Nanobody mutations against a bacterial DUF465 domain-containing protein

The surface this nanobody covers on its target, a bacterial DUF465 domain-containing protein, consists of two helical stretches and the short loop joining them. It is rich in charged side chains, with a few nonpolar ones among them. The structures and outcomes here all come from computation, and no affinity has been measured.

Target: MYGGTRAPARPRAKQNKEVGMEPRDEELIESLLPHNPELKAAYEEHRRLDAEVDKLSSKPFLSPAEQIEKKNLQKRKLIEKDKIMRILAEHRRSQAAGERA

Starting nanobody: EVQLVESGGGLVQAGGSLRLSCAASGFTVSSGIMTWYRQAPGKEREWVAAITRSGFRNYADSVKGRFTISRDNSKNTVYLQMNSLKPEDTAVYYCNVLMKRSGGPLENYWGQGTQVTVSS

Backbone model:
Amino acid sequence: MYGGTRAPARPRAKQNKEVGMEPRDEELIESLLPHNPELKAAYEEHRRLDAEVDKLSSKPFLSPAEQIEKKNLQKRKLIEKDKIMRILAEHRRSQAAGERA
Amino acid sequence: EVQLVESGGGLVQAGGSLRLSCAASGFTVSSGIMTWYRQAPGKEREWVAAITRSGFRNYADSVKGRFTISRDNSKNTVYLQMNSLKPEDTAVYYCNVLMKRSGGPLENYWGQGTQVTVSS
């Protein structure tokens, strides 16, 4: 119990990279940005937050205030990723319906 | 600085074909998302086709199977091949790039447009 909960080893940067866009999704997202303002806004905010998280993650040490800031930024990134993924799912569903009709 | 110049528009009969060109200067066409839009009289500007930085292509449902977007990096030019044209395709066609300048947000840059008229 004691030692296992404080192992520093899980690279949170890799988990946070998981919230980034996979290559397949990124290509579809880019093709939709020109005509989907909601997607464009979420995509831009996600990238901005990602850069802020990366800035903090590159520091060798974080103050307690910086640790809290990083967690808040990561939560905001997930919110934007969820919006992006919802929009992609809606697009894919509408394309499948058009192909069947 | 950033400039997009469309060409290749004209008058064509229904069923015919046209190839539009968008010559770019001030940036490399593969560094942004290149898009064709169109605007018919009295209507809002409508998205037609996009080609991403990696070359992935996407089309509006109304033009799928008839229009093809392509890019020639050596000529810094994007094309729209329009086949099986219909009177409903009559519009001014605009080239657009959506790209990021030096740490800023994604911004749109527009050409001045080229007229396509499809007669019955």

Numbering runs sequentially along each chain and follows no antibody scheme. At the start, the binder's CDR2 lies along the target helix carrying E27, E30 and S31. CDR1 and framework residues Y37 and W47 meet the target's loop at P34 and H35, while CDR3 reaches the next helix, from K40 to R47. Every mutation is in the binder, and each step is made from and compared with the running best, initially the starting design.

Step 1. R53Y and N58T, both in CDR2, are predicted to bind far worse. R53 forms a salt bridge with the target's E30, and N58 hydrogen-bonds to the target's S31. Tyrosine has no charge to offer E30, and threonine has less reach than asparagine. Either loss could matter, but the variant has no reliable pose from which to read new contacts.

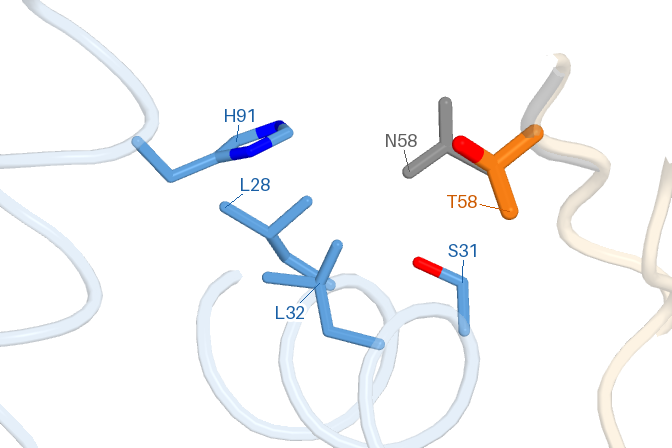
N58T overlaid on the starting pose near target L28, S31 and L32, with the old side chain gray, the new one orange and target residues blue. Each close-up shows one of several predicted models, with close polar atoms joined by dashes; only those that persist from model to model count as bonds in the text.

Step 2. I33L in CDR1 with P105T in CDR3 scores far below the running best. I33 rests against the target's E30 and P34, whereas P105 only grazes the target's E44. Leucine moves the side-chain branch outward and threonine frees a backbone that proline restrains, so either fit or loop shape may suffer. The model cannot place this variant with confidence.

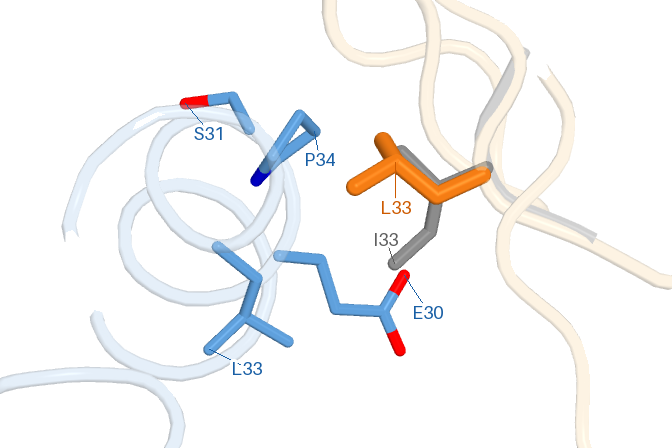
I33L overlaid on the starting pose, with target E30, S31, L33 and P34.

Step 3. With I33F and T35Q in CDR1, the nanobody is much less likely to bind, by the model. Both original residues touch the target's P34, and both replacements are larger. Crowding around that proline ring is a reasonable guess, though no dependable pose emerges to confirm it.

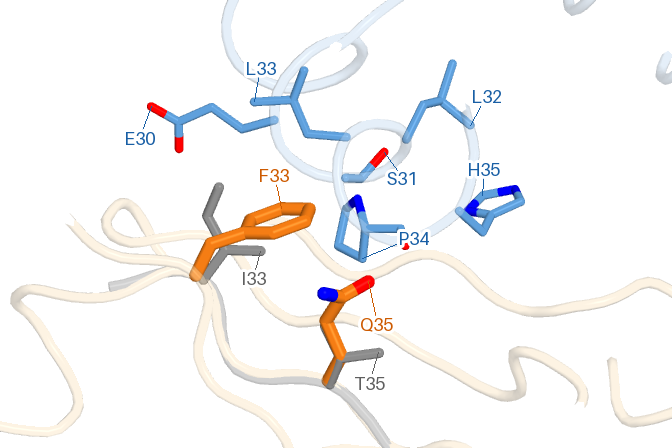
I33F and T35Q on the starting pose, beside target E30, P34 and H35.

Step 4. T35I in CDR1 and N58L in CDR2 are computed to be strongly unfavorable together. Isoleucine could in principle keep T35's contact with the target's P34, but leucine cannot replace N58's hydrogen bond to the target's S31. The binding mode becomes uncertain, and neither mutation can be singled out.

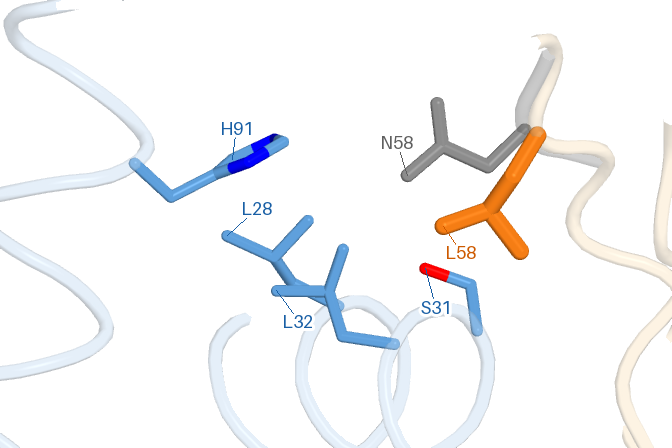
N58L on the starting pose, near target L28, S31 and L32.

Step 5. For T35V and N58S at the same positions, the predicted effect is again strongly negative. Valine keeps threonine's shape beside the target's P34 but lacks its hydroxyl, while serine stays polar but may fall short of the target's S31. Even these modest changes leave no trustworthy pose. All three pairs that replace N58 have failed, which suggests, without isolating it, that the asparagine matters.

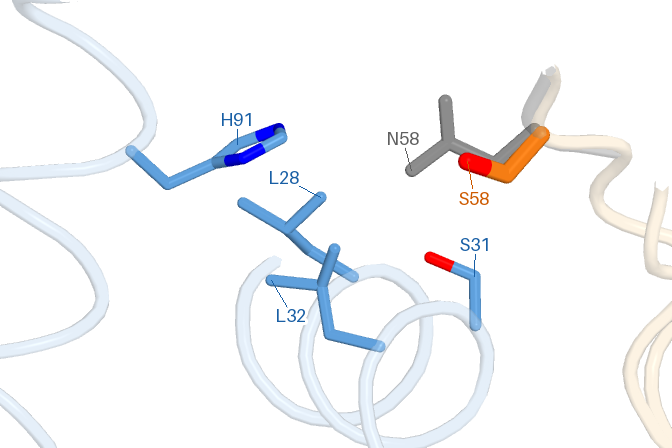
N58S overlaid on the starting pose, with target S31, L32 and H91.

Step 6. The CDR2 pair R53P and F56I scores far below the running best. Proline gives up R53's salt bridge to the target's E30 and constrains the backbone. Isoleucine replaces a ring that lies over the target's E27, L28 and S31. The complex is too uncertain to show which change does the harm.

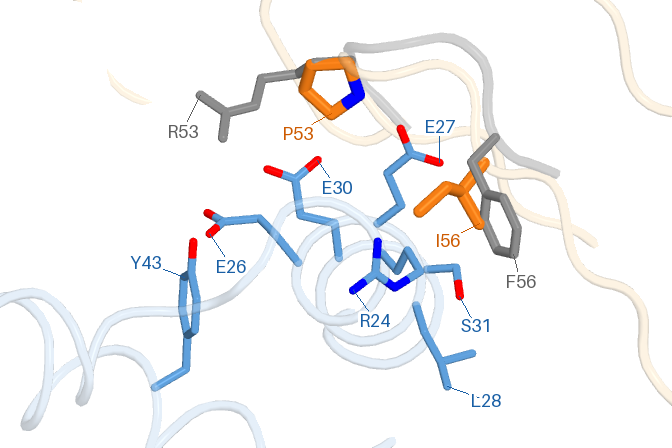
R53P and F56I on the starting pose, facing target E27, L28, E30 and S31.

Step 7. T52K and S54L, also in CDR2, are predicted to bind much worse. T52 sits against the target's E30 and S31, and S54 hydrogen-bonds to the target's E27. Lysine might seem suited to this acidic helix, but it may not fit where threonine does, and leucine has no hydroxyl for E27. Without a settled pose, these remain inferences.

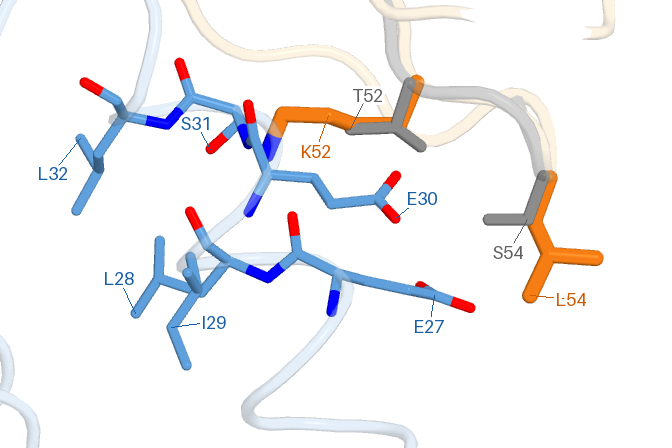
T52K and S54L overlaid on the starting pose, near target E27, E30 and S31.

Step 8. Placing isoleucine at two CDR2 positions, S54I and F56I, has a large negative predicted effect. The pair removes the serine's hydrogen bond to the target's E27 and the ring beside it, presumably leaving that carboxylate with only hydrocarbon neighbors on this stretch. The model finds no convincing arrangement.

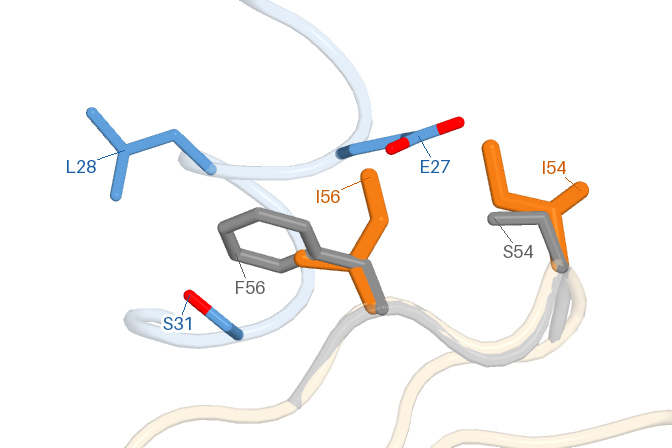
S54I and F56I on the starting pose, with target E27, L28 and S31.

Step 9. A50L in CDR2 with L106I in CDR3 is far less likely to bind, by the model. The small A50 touches the target's S31, where leucine may lack room. L106 lies against the target's Y43 and E44, and its backbone hydrogen-bonds to K40 and E44. Isoleucine branches closer to the backbone and could disturb those bonds, but the variant's pose is too doubtful to tell.

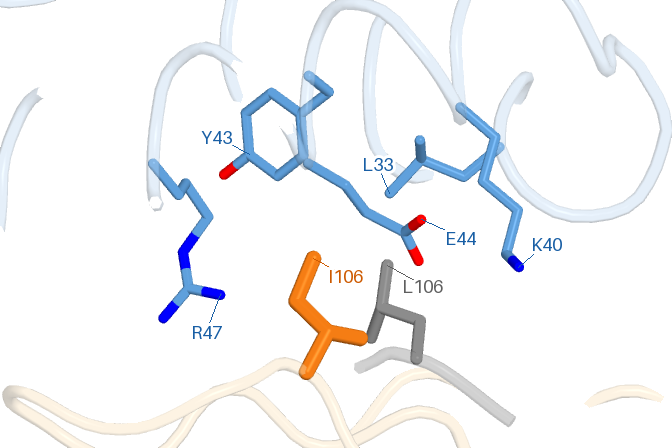
L106I with target K40, Y43, E44 and R47.

Step 10. L98F and L106V, both in CDR3, are computed to be very unfavorable. L98 nestles among the target's L33, P34 and K40, and L106 covers the neighboring Y43 and E44. Enlarging one leucine while shortening the other plausibly spoils the fit across this patch, although no new contacts can be assigned reliably.

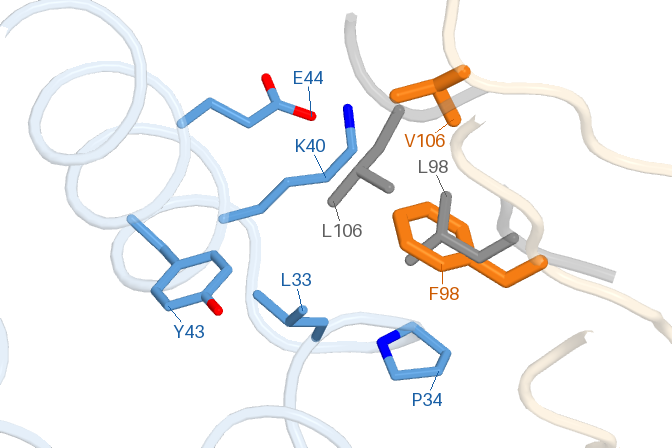
L98F and L106V beside target L33, P34, K40, Y43 and E44.

Step 11. The CDR2 mutations T52W and F56N score well below the running best, a large drop. Tryptophan is very bulky for T52's place against the target's E30 and S31, and asparagine trades F56's aromatic contact for a small amide. Crowding at 52 is plausible, but there is no credible pose to check.

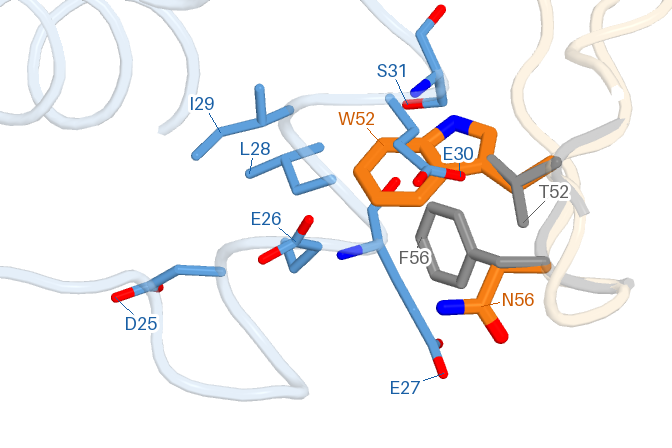
T52W and F56N overlaid on the starting pose, near target E27, L28, E30 and S31.

Step 12. With T52I and R53F in CDR2, the design is predicted to bind far worse. Both original residues contact the target's E30, and the pair strips a hydroxyl and a positive charge from beside it. The model again fails to settle on a complex. Every variant that replaces T52 or R53 has fared badly, though always with a second mutation present.

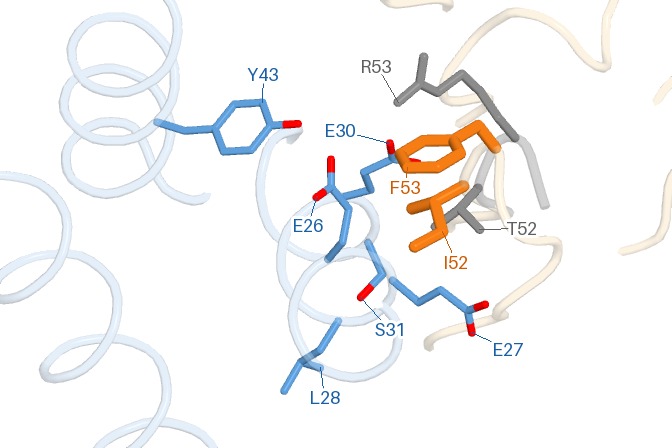
T52I and R53F on the starting pose, facing target E27, E30 and S31.

Step 13. For A50V and F56R in CDR2, the predicted effect is heavily negative. Valine adds bulk where A50 meets the target's S31. Arginine could in principle pair with the target's E27, which F56 touches, but no firm pose supports that. As in steps 7 and 11 for position 52, and step 9 for position 50, a small residue near S31 has been enlarged.

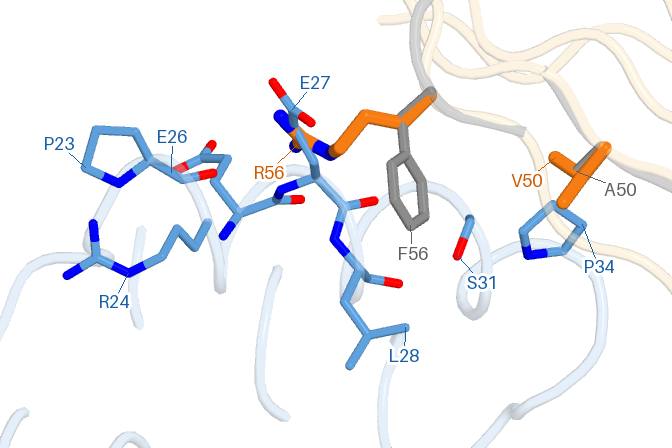
A50V and F56R overlaid on the starting pose, with target E27, L28, S31 and P34.

Step 14. S54N in CDR2 with P105R in CDR3 scores about level with the running best. N54 only brushes the target's E27, losing the serine's hydrogen bond, and R105 makes slight contact with the target's E44 and R47. Elsewhere, the binder's K100 gains packing and a hydrogen bond with Y43, its G104 backbone bonds to R47, and its L98 loses P34. Gains and losses may cancel, and the S54 bond appears dispensable in this setting. The starting design stays the running best.

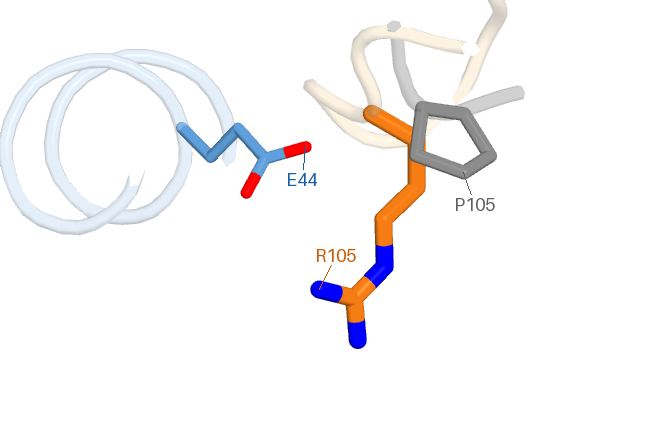
P105R beside target E44.

Step 15. N58Y in CDR2 with L98I in CDR3 is computed to be highly unfavorable. A large ring replaces the amide that bonds to the target's S31, and isoleucine reshapes the contact with the target's L33, P34 and K40. The placement is unreliable, so the cause is unresolved.

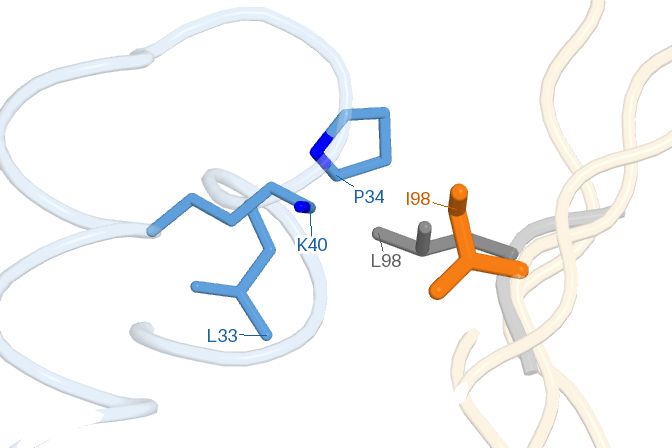
L98I on the starting pose, near target L33, P34 and K40.

Step 16. K100F and G103P, both in CDR3, are predicted to bind far better. K100 holds a positive charge close to the target's R47, and F100 removes it while laying a ring against the target's E30 and Y43. G103 has no lasting contact, whereas P103 meets the target's A51. The binder's backbone also gains hydrogen bonds, from R53 to E30 and from S102 and G104 to R47, while its F56 loses L28. Relieved repulsion, added packing and a stiffer loop probably combine, though the two mutations cannot be credited separately. Both carry forward into the new running best.

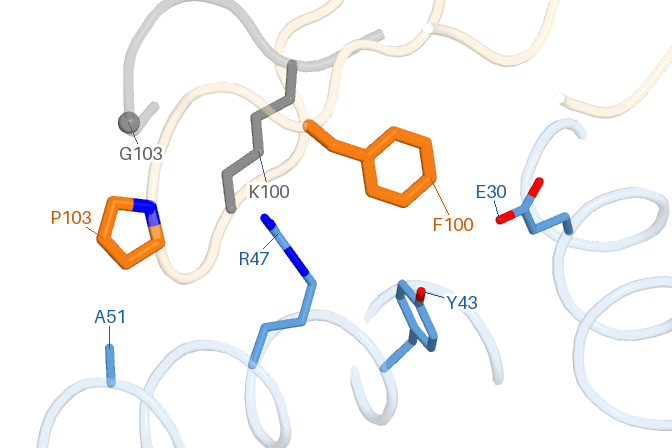
K100F and G103P with target E30, Y43, R47 and A51.

Step 17. T35I in CDR1 with P103R in CDR3 leaves the predicted binding essentially unchanged. I35 touches the target's P34 as threonine does, and R103 exchanges the contact with the target's A51 for salt bridges to D50 and D54. The binder's W47 and A50 pick up P34, and its L98 loses L33. Exposed salt bridges often yield little net benefit, which may apply here. T35I, part of the failed pair in step 4, is tolerated in this setting, but neither mutation is kept.

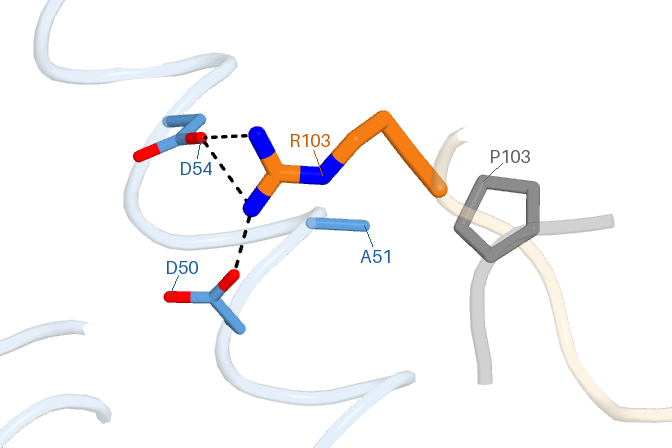
P103R near target D50, A51 and D54, with the old binder laid onto the new pose.

Step 18. F56G in CDR2 with S102R in CDR3 is more likely to bind than the running best, by the model, a clear gain. F56 lies against the target's E27 and S31, while G56 hardly reaches E27. R102 keeps the serine's backbone hydrogen bond to the target's R47 and adds no steady contact. The contacts do not explain the gain. The ring is evidently dispensable here, so the earlier failures involving F56 may reflect their partner mutations or the earlier CDR3. Both mutations are kept.

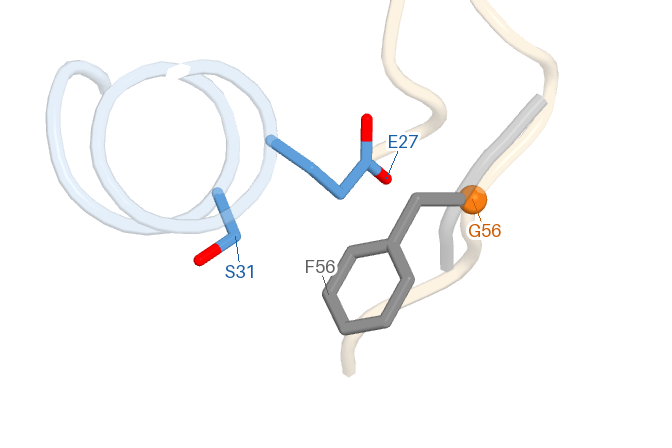
F56G beside target E27 and S31.

The best design overall comes from step 18 and carries F56G, K100F, S102R and G103P. It scores far above the start, and its predicted interface is confident.

Final nanobody: EVQLVESGGGLVQAGGSLRLSCAASGFTVSSGIMTWYRQAPGKEREWVAAITRSGGRNYADSVKGRFTISRDNSKNTVYLQMNSLKPEDTAVYYCNVLMFRRPGPLENYWGQGTQVTVSS

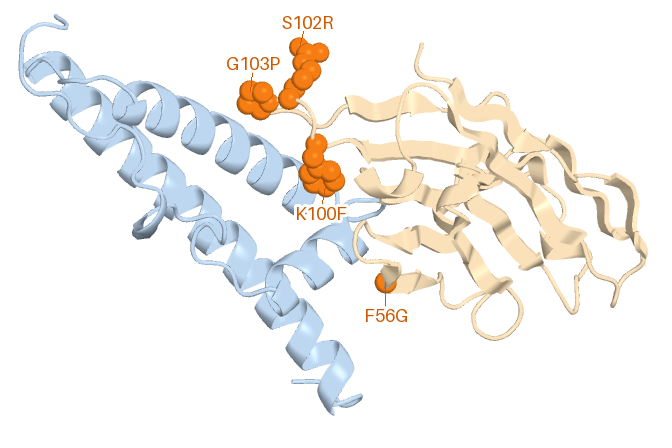
The final complex, with the target pale blue, the binder pale orange and side chains that differ from the start as orange spheres.

On the target's acidic helix, the predictions favor compact polar binder residues and a well-placed positive charge. T52 and S54 hydrogen-bond to E27, R53 pairs with E30, and N58 sits against S31. Around the target's L33, P34, H35 and K40, they favor keeping the close fit of the binder's I33, Y37, W47 and L98, with threonine or isoleucine at 35.

On the next helix, the predictions favor an aromatic residue at binder position 100, against the target's E30 and Y43, and a CDR3 backbone that hydrogen-bonds to R47 from 100, 102 and 104 and to E44 from L106. Proline or arginine can serve at 103, and the best design pairs arginine at 102 with glycine at 56.

They disfavor lysine at 100 near the target's R47, extra bulk at binder positions 50 and 52, loss of R53 or N58, and reshaping of I33, L98 or L106. Each of these cautions rests on paired mutations, so none is established for a single position.